# Changing a minibinder against the mitochondrial ATP synthase delta subunit

The starting design is a 78-residue helical minibinder that lays its second and third helices against its target, the mitochondrial ATP synthase F(1) complex subunit delta from Protostomia.

Target: MSCLVLQVYYRDAKVKQIDVPTFSGSIGILPAHVPTLAVLKPGVVHVHEEDGALKKFFVSSGSVTINDDSSVQLLAEEAHPVDRLDSAAIREGVSKAQHELAAATSEVTKAEAQIALECYEALQKALD

Starting binder: GSDDFYEYLRKMDKEELKEFQEKMNQMRKYFDEIWSAIRGESPETIKERRERRAQFRKQFLQQFEQFQEQLEEKEQQQ

Here is the predicted structure of the unmutated complex.
């Protein structure tokens, strides 16, 4: 049940803005944006609905296209409402990853700890 | 402008795509290991995970191909 494409949450919906995390930086998508293809990094997608509501989804990986007709297709392997995340488990994970990185003595264990920290920091930012 | 955007897409060659996919694969494996703990729900079965990944890969390739068709149509109109 847990694999959702973000367009499953929004099909043919009108939104004011979508903010997406990419490896080249955060992109705010407004109507009439230039055509774009970007790759998402793990982080929070913000959906600004026309009624002023703000919805936040954590995405683990994915892509976004912005088409000539101002339509947006956002695909994500994992997408979950941020308020469904276990904040205590995330805080514990950040602390563990920080300690493992500080204790790492080989390039392999350092690289593994860095990946873990990067993932948990993205989740922790989602709780803000 | 738009010419710079076309050059960016053309510079994302097969090697860059491979490097991107490898980094995303590493992060995906890590999220798979911890996801049930941070969500508080039952984890996926191995079969369900494989099906989800296959579907995502198919949709990603379709999205990429559709976007390239849009760029080719713009170039023909210019």
């Amino acid at each position: 049940m847990s694999c959702l494409v973000l367009q499953v949450y929004y099909r043919d919906a009108k939104v004011k803005q979508i903010d997406v995390p990419t490896f080249s930086g955060s992109i705010g998508i407004l109507p009439a944006h230039v055509p774009t293809l970007a790759v998402l990094k793990p982080g929070v997608v913000h959906v600004h609905e026309e009624d002023g509501a703000l919805k936040k989804f954590f995405v683990s990986s994915g892509s976004v296209t912005i088409n000539d007709d101002s339509s947006v297709q956002l695909l994500a392997e994992e997408a979950h409402p941020v308020d469904r995340l276990d904040s205590a488990a995330i805080r514990e994970g950040v602390s563990k990853a920080q300690h493992e990185l500080a204790a790492a003595t080989s390039e392999v264990t350092k690289a593994e700890a860095q990946i873990a920290l990067e993932c948990y920091e993205a989740l922790q930012k989602a709780l803000d | 402008g738009s010419d710079d955007f076309y050059e960016y897409l053309r510079k994302m060659d097969k090697e860059e795509l491979k490097e991107f996919q490898e980094k995303m694969n590493q992060m995906r494996k890590y999220f798979d290991e911890i996801w049930s703990a941070i969500r508080g729900e039952s984890p996926e079965t191995i079969k369900e995970r494989r099906e989800r990944r296959a579907q995502f890969r198919k949709q990603f390739l379709q999205q990429f191909e559709q976007f390239q068709e849009q760029l080719e149509e713009k170039e023909q109109q210019q």

Binder helix 2 rests against the target's helices around I115, C119 and Y120, and reaches the strand carrying F58. Helix 3 crosses the target's strands at L37, T65 and L75.

None of these binders has been made or assayed; all structures and binding effects are predictions. Each variant is compared with the template, the best design so far, on which it is built. Changes always refer to binder residues.

## 1. F31Y+Q63Y

Is F31Y+Q63Y predicted to be the better binder? No, it is predicted worse. Binder F31 sits among target P42, F58, C119 and L123, while Q63 hydrogen-bonds to target S63 and T65. An added hydroxyl may suit that greasy pocket poorly, or a bulky ring may disrupt the hydrogen bonds, but the variant cannot be placed reliably.

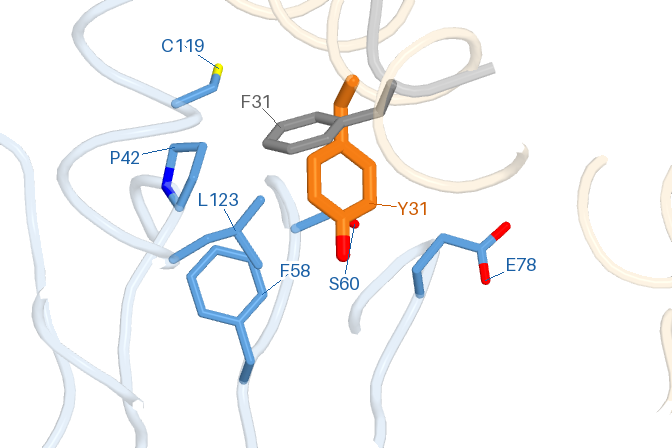
F31Y beside target P42, F58, C119 and L123, with the old side chain gray, the new one orange and target residues blue. These views use one predicted model apiece and draw its polar contacts as dashes; only those that persist from model to model count as bonds in the text.

## 2. R52H+Q63E

With R52H+Q63E, is binding tightened or loosened? Greatly loosened, by the prediction. On binder helix 3, R52 forms a salt bridge with target E78, which a shorter, mostly neutral histidine probably cannot keep. Glutamate also lacks the hydrogen-bond donor of binder Q63. No dependable pose emerges.

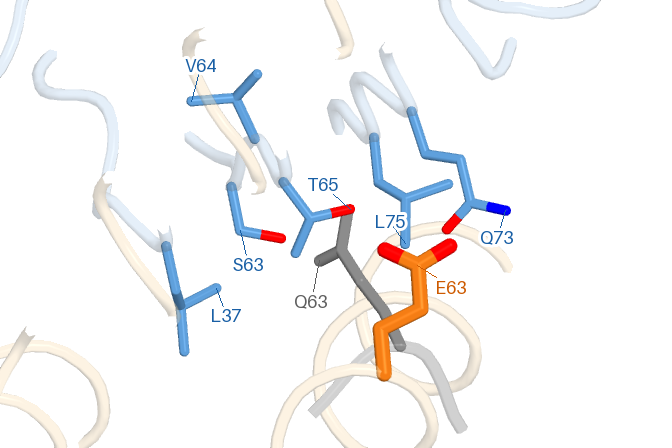
Q63E, laid onto the template's pose, near target S63, T65 and Q73.

## 3. E41Y+Q59W

Does E41Y+Q59W cost anything in binding? Yes, a large loss is predicted. Binder loop residue E41 pairs with target R84, and binder Q59 lies against target L75. Lost charge pairing or tryptophan's bulk could be responsible, though the new contacts are uncertain.

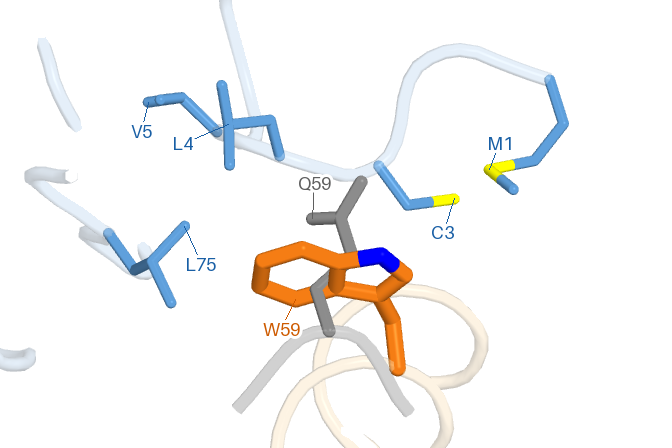
Q59W with target M1, C3, L4, V5 and L75.

## 4. I34R+W35V

Is I34R+W35V positive, negative or null for affinity? Strongly negative, as computed. On helix 2, binder I34 touches target Y120, and binder W35 spans target F58, E78 and H80. Adding a charge and removing a broad ring plausibly spoils this packing, although the variant's placement is unresolved.

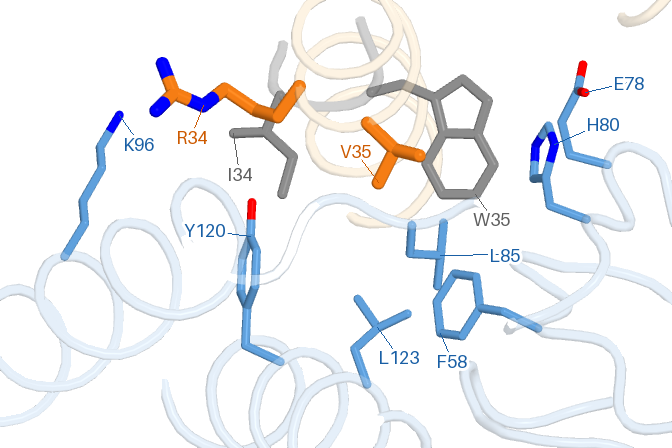
W35V and I34R with target F58, E78, H80 and Y120.

## 5. Y30L+E41F

Is Y30L+E41F expected to bind better? No, it is predicted comparable, so the template stays. Binder position 30 trades target A116, C119 and Y120 for P42 and I115, and binder F41 only grazes target R84, the former salt-bridge partner. The pose shifts, and new packing by binder F20 may offset the losses.

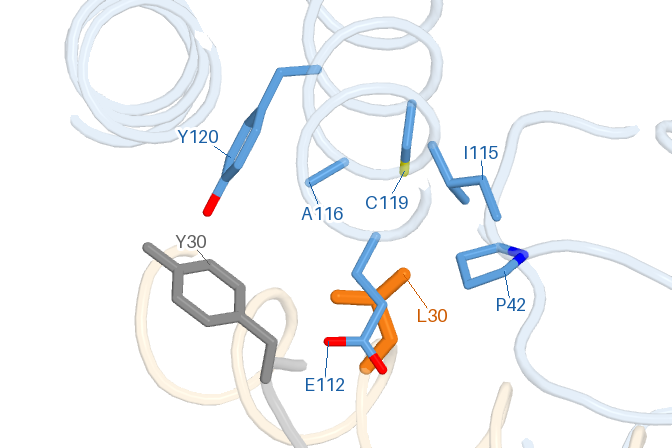
Y30L among target P42, I115, A116, C119 and Y120.

## 6. F31D+I34R

Does F31D+I34R tighten or loosen binding? It loosens it, according to the prediction. Both changes put charges where helix 2 meets largely nonpolar surface, including target F58 and Y120. Stripping water from those charges is probably costly, but there is no trustworthy pose to inspect.

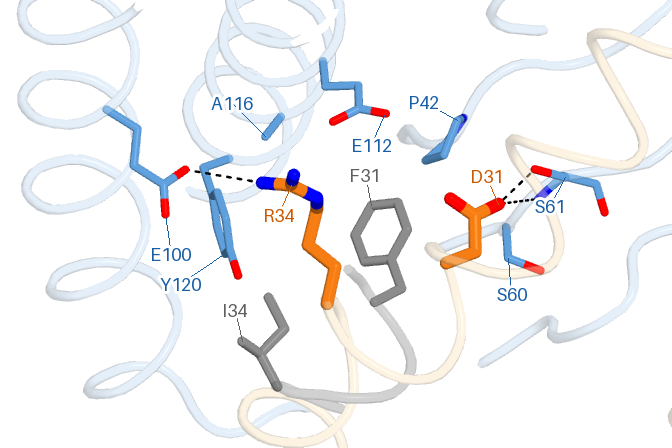
F31D and I34R with target P42, S60, A116 and Y120.

## 7. F31E+Q70L

Is there a binding cost to F31E+Q70L? Yes, predicted binding falls. Binder position 31 again swaps its ring for an acid, and leucine cannot reproduce the side-chain hydrogen bonds from binder Q70 to target N67 and the D68 backbone. Either could matter, and how this variant sits is unclear.

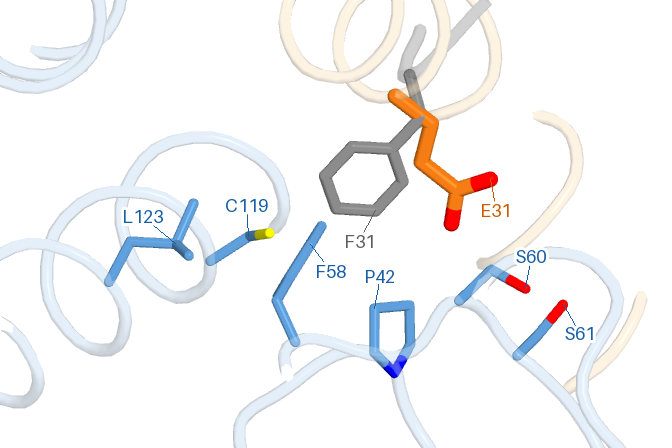
F31E with target P42, F58, C119 and L123.

## 8. A37E+F67Y

How does A37E+F67Y rate for affinity? Positive, by the prediction, and both changes enter the template. Binder E37, like the alanine, only brushes target D86 and A89. On helix 3, binder Y67 keeps target P35, T36 and L37 but loses T65. These contacts do not explain the gain.

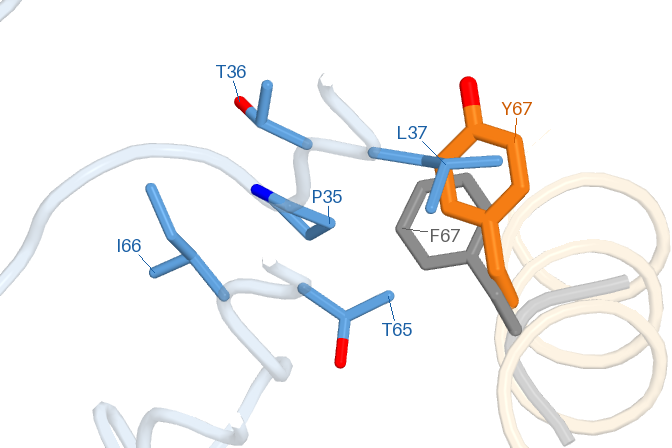
F67Y beside target P35, T36, L37 and T65.

## 9. Q26I+M27Q

Is Q26I+M27Q predicted to bind better than the template? No, far worse. Binder I26 keeps target I115 and adds E112. Binder Q27 gains a hydrogen bond to target S61 but gives up methionine's packing against target P42 and E118. A polar amide may be a poor substitute there, though the two changes are not separated.

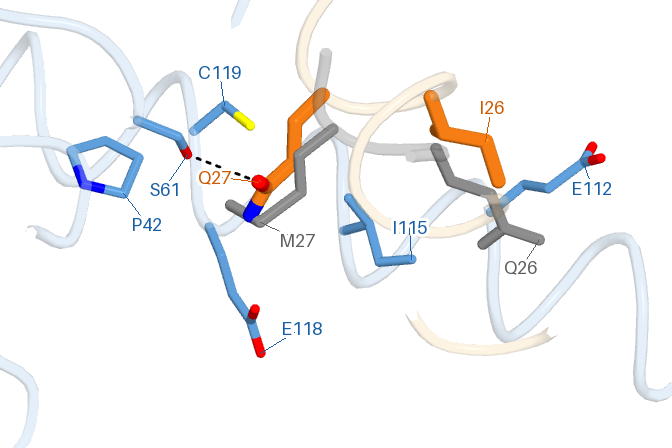
M27Q and Q26I with target P42, S61, E112 and I115.

## 10. K23R+I38V

With K23R+I38V, is binding tighter or looser? Seemingly neither, as modelled, and the template stands. Binder R23 preserves the salt bridge to target E118. Binder V38 loses target L123 but retains I90 and the backbone hydrogen bond to D86, which may be enough in this setting.

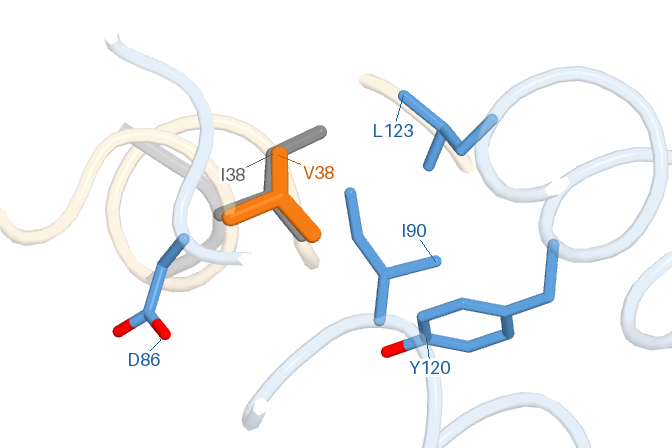
I38V near target D86, I90 and L123.

## 11. F20R+Q26E

Does F20R+Q26E sacrifice any binding? Yes, the expected loss is large. Binder F20 leans on target F23, and binder Q26 on target I115. Both partners are hydrophobic and would presumably disfavor charged neighbors, but the variant finds no convincing position.

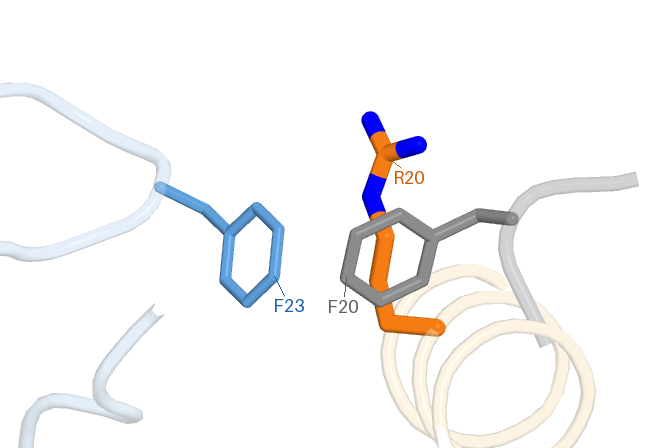
F20R, laid onto the template's pose, beside target F23.

## 12. Q26I+Y30L

Is Q26I+Y30L positive, negative or null for affinity? Strongly positive in the prediction, and this variant becomes the template. Binder I26 and L30 both meet target I115, with L30 also touching target A116, so branched nonpolar side chains seem to suit this helix face. Elsewhere, binder D4 and Y6 engage target L37, and binder W35 hydrogen-bonds to target S60.

Both changes appear earlier, with other partners and no gain, so neither earns sole credit. The comparison with variant 9 does cast suspicion on M27Q.

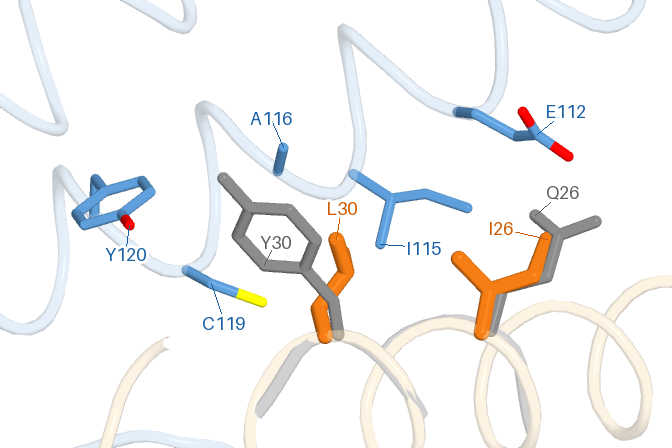
Y30L and Q26I with target E112, I115, A116 and Y120.

## 13. E16M+I38V

Is E16M+I38V the better binder in the prediction? No, it is far worse. Binder position 16 has no lasting target contact before or after. Binder V38 exchanges target L85 for Y120, the pose moves, and binder D3 and D4 lose hydrogen bonds to target S24 and L37. The shorter valine may seat this template differently, though E16M could also contribute.

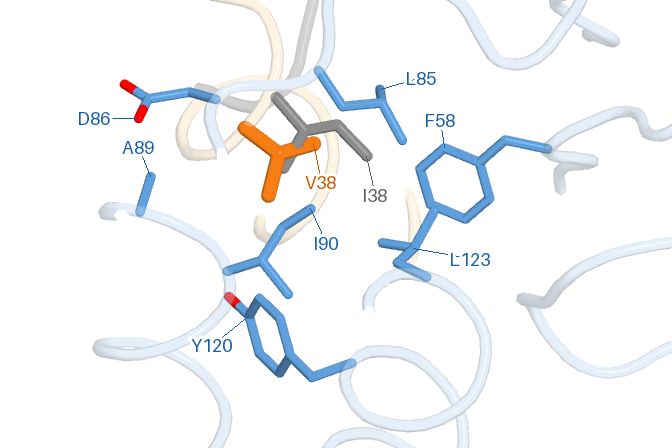
I38V among target L85, I90, Y120 and L123.

## 14. K23R+W35L

Does K23R+W35L tighten or loosen binding? It loosens it greatly, as computed. Binder R23 keeps lysine's contacts, whereas binder L35 loses target F58 and the hydrogen bond to S60. Since K23R is tolerated in variant 10, the likelier cause is losing tryptophan's reach and its hydrogen-bond donor.

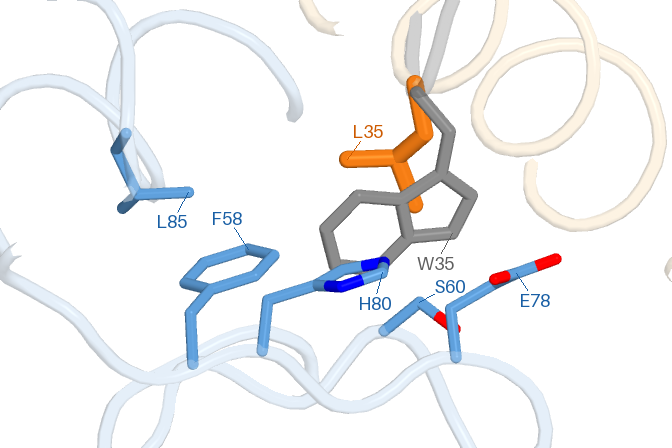
W35L with target F58, S60, E78 and H80.

## 15. K23R+Y67V

Does K23R+Y67V cost anything? Yes, predicted binding weakens. Binder R23 again pairs with target E118, but binder V67 no longer holds target T36 and L37. Valine is probably too short to reach the strand that an aromatic ring covers.

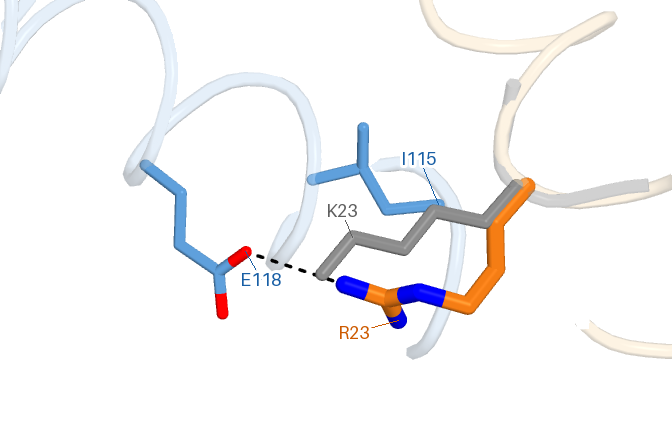
K23R beside target I115 and E118.

## 16. R39F+R49V

How does R39F+R49V rate for affinity? Strongly negative, by the prediction. Binder F39 still touches target H80 and adds L85, but loses arginine's hydrogen bond to H80. Binder V49 lets go of target E78. The extra nonpolar contact apparently cannot replace what the long, charged side chains provide.

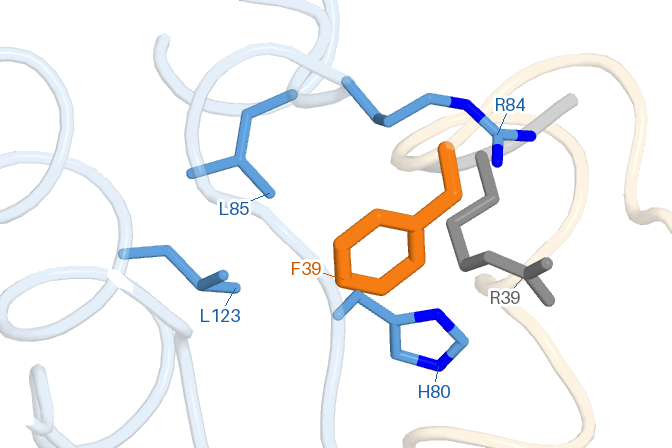
R39F near target H80, R84 and L85.

## 17. I38V+Q59A

Is I38V+Q59A expected to be the better binder? No, it is predicted worse. Binder A59 falls short of target L75, and binder V38 again trades target L85 for Y120. The pose shifts, with the binder's N-terminus finding target N67 and Q73 while losing earlier hydrogen bonds. Either truncation could contribute.

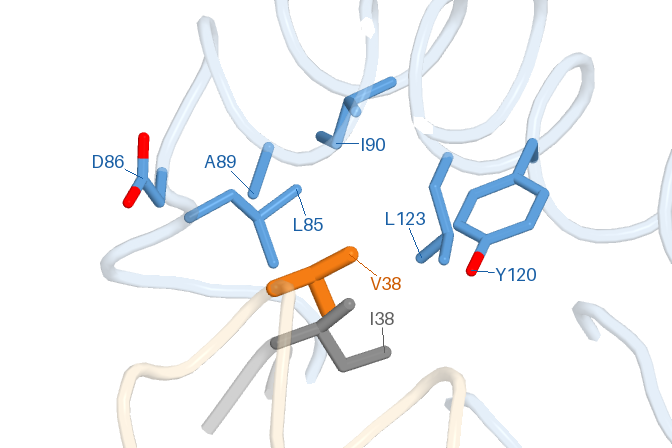
I38V with target L85, D86, I90 and Y120.

## 18. M27Q+I38V

With M27Q+I38V, is binding tightened or loosened? Much loosened, as modelled. Binder Q27 hydrogen-bonds to target S61 but leaves I115, E118 and C119, and binder V38 loses target L85 in another shifted pose. As in variant 9, the new hydrogen bond seems poor compensation for methionine's packing.

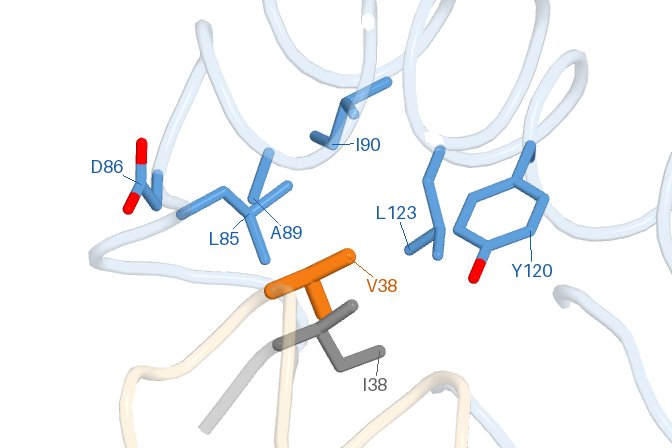
I38V beside target L85, I90, Y120 and L123.

## What the predictions favor

The best design is variant 12, which carries Q26I+Y30L+A37E+F67Y and is predicted to bind far better than the start, with a confidently modelled interface.

Final binder: GSDDFYEYLRKMDKEELKEFQEKMNIMRKLFDEIWSEIRGESPETIKERRERRAQFRKQFLQQFEQYQEQLEEKEQQQ

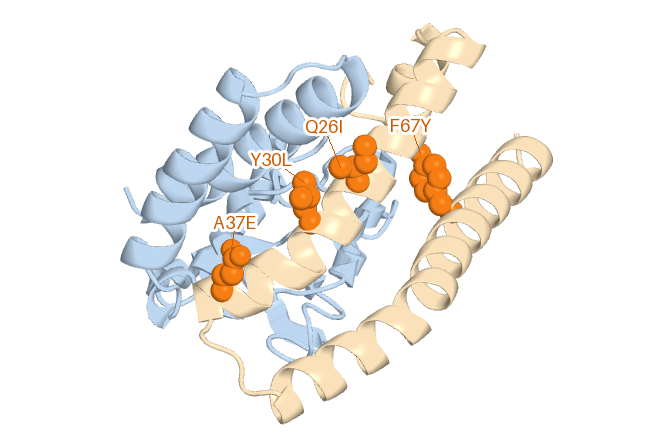
The final complex, with the target pale blue, the binder pale orange and the changed side chains as orange spheres.

On binder helix 2, the predictions favor a hydrophobic face: I26 and L30 together at target I115, methionine at 27, phenylalanine at 31 and tryptophan at 35 around target P42 and F58, and isoleucines at 34 and 38. Polar contacts flank it, from binder K23 to target E118, binder E37 to target Y120 and binder R39 to target H80.

On binder helix 3, they favor an aromatic ring at 67, hydrogen-bonding glutamines at 63 and 70, and arginines facing target E77 and E78. Binder F56, F60 and F64 also cover the target's strands, though no variant probes them.

The predictions disfavor charged or more polar side chains on the hydrophobic face, and smaller ones at binder 35 or 67. Valine at binder 38 is tolerated on an earlier template but always accompanies a shifted pose and weaker predicted binding on the final one. Because every variant pairs two changes, these preferences for single positions remain inferences.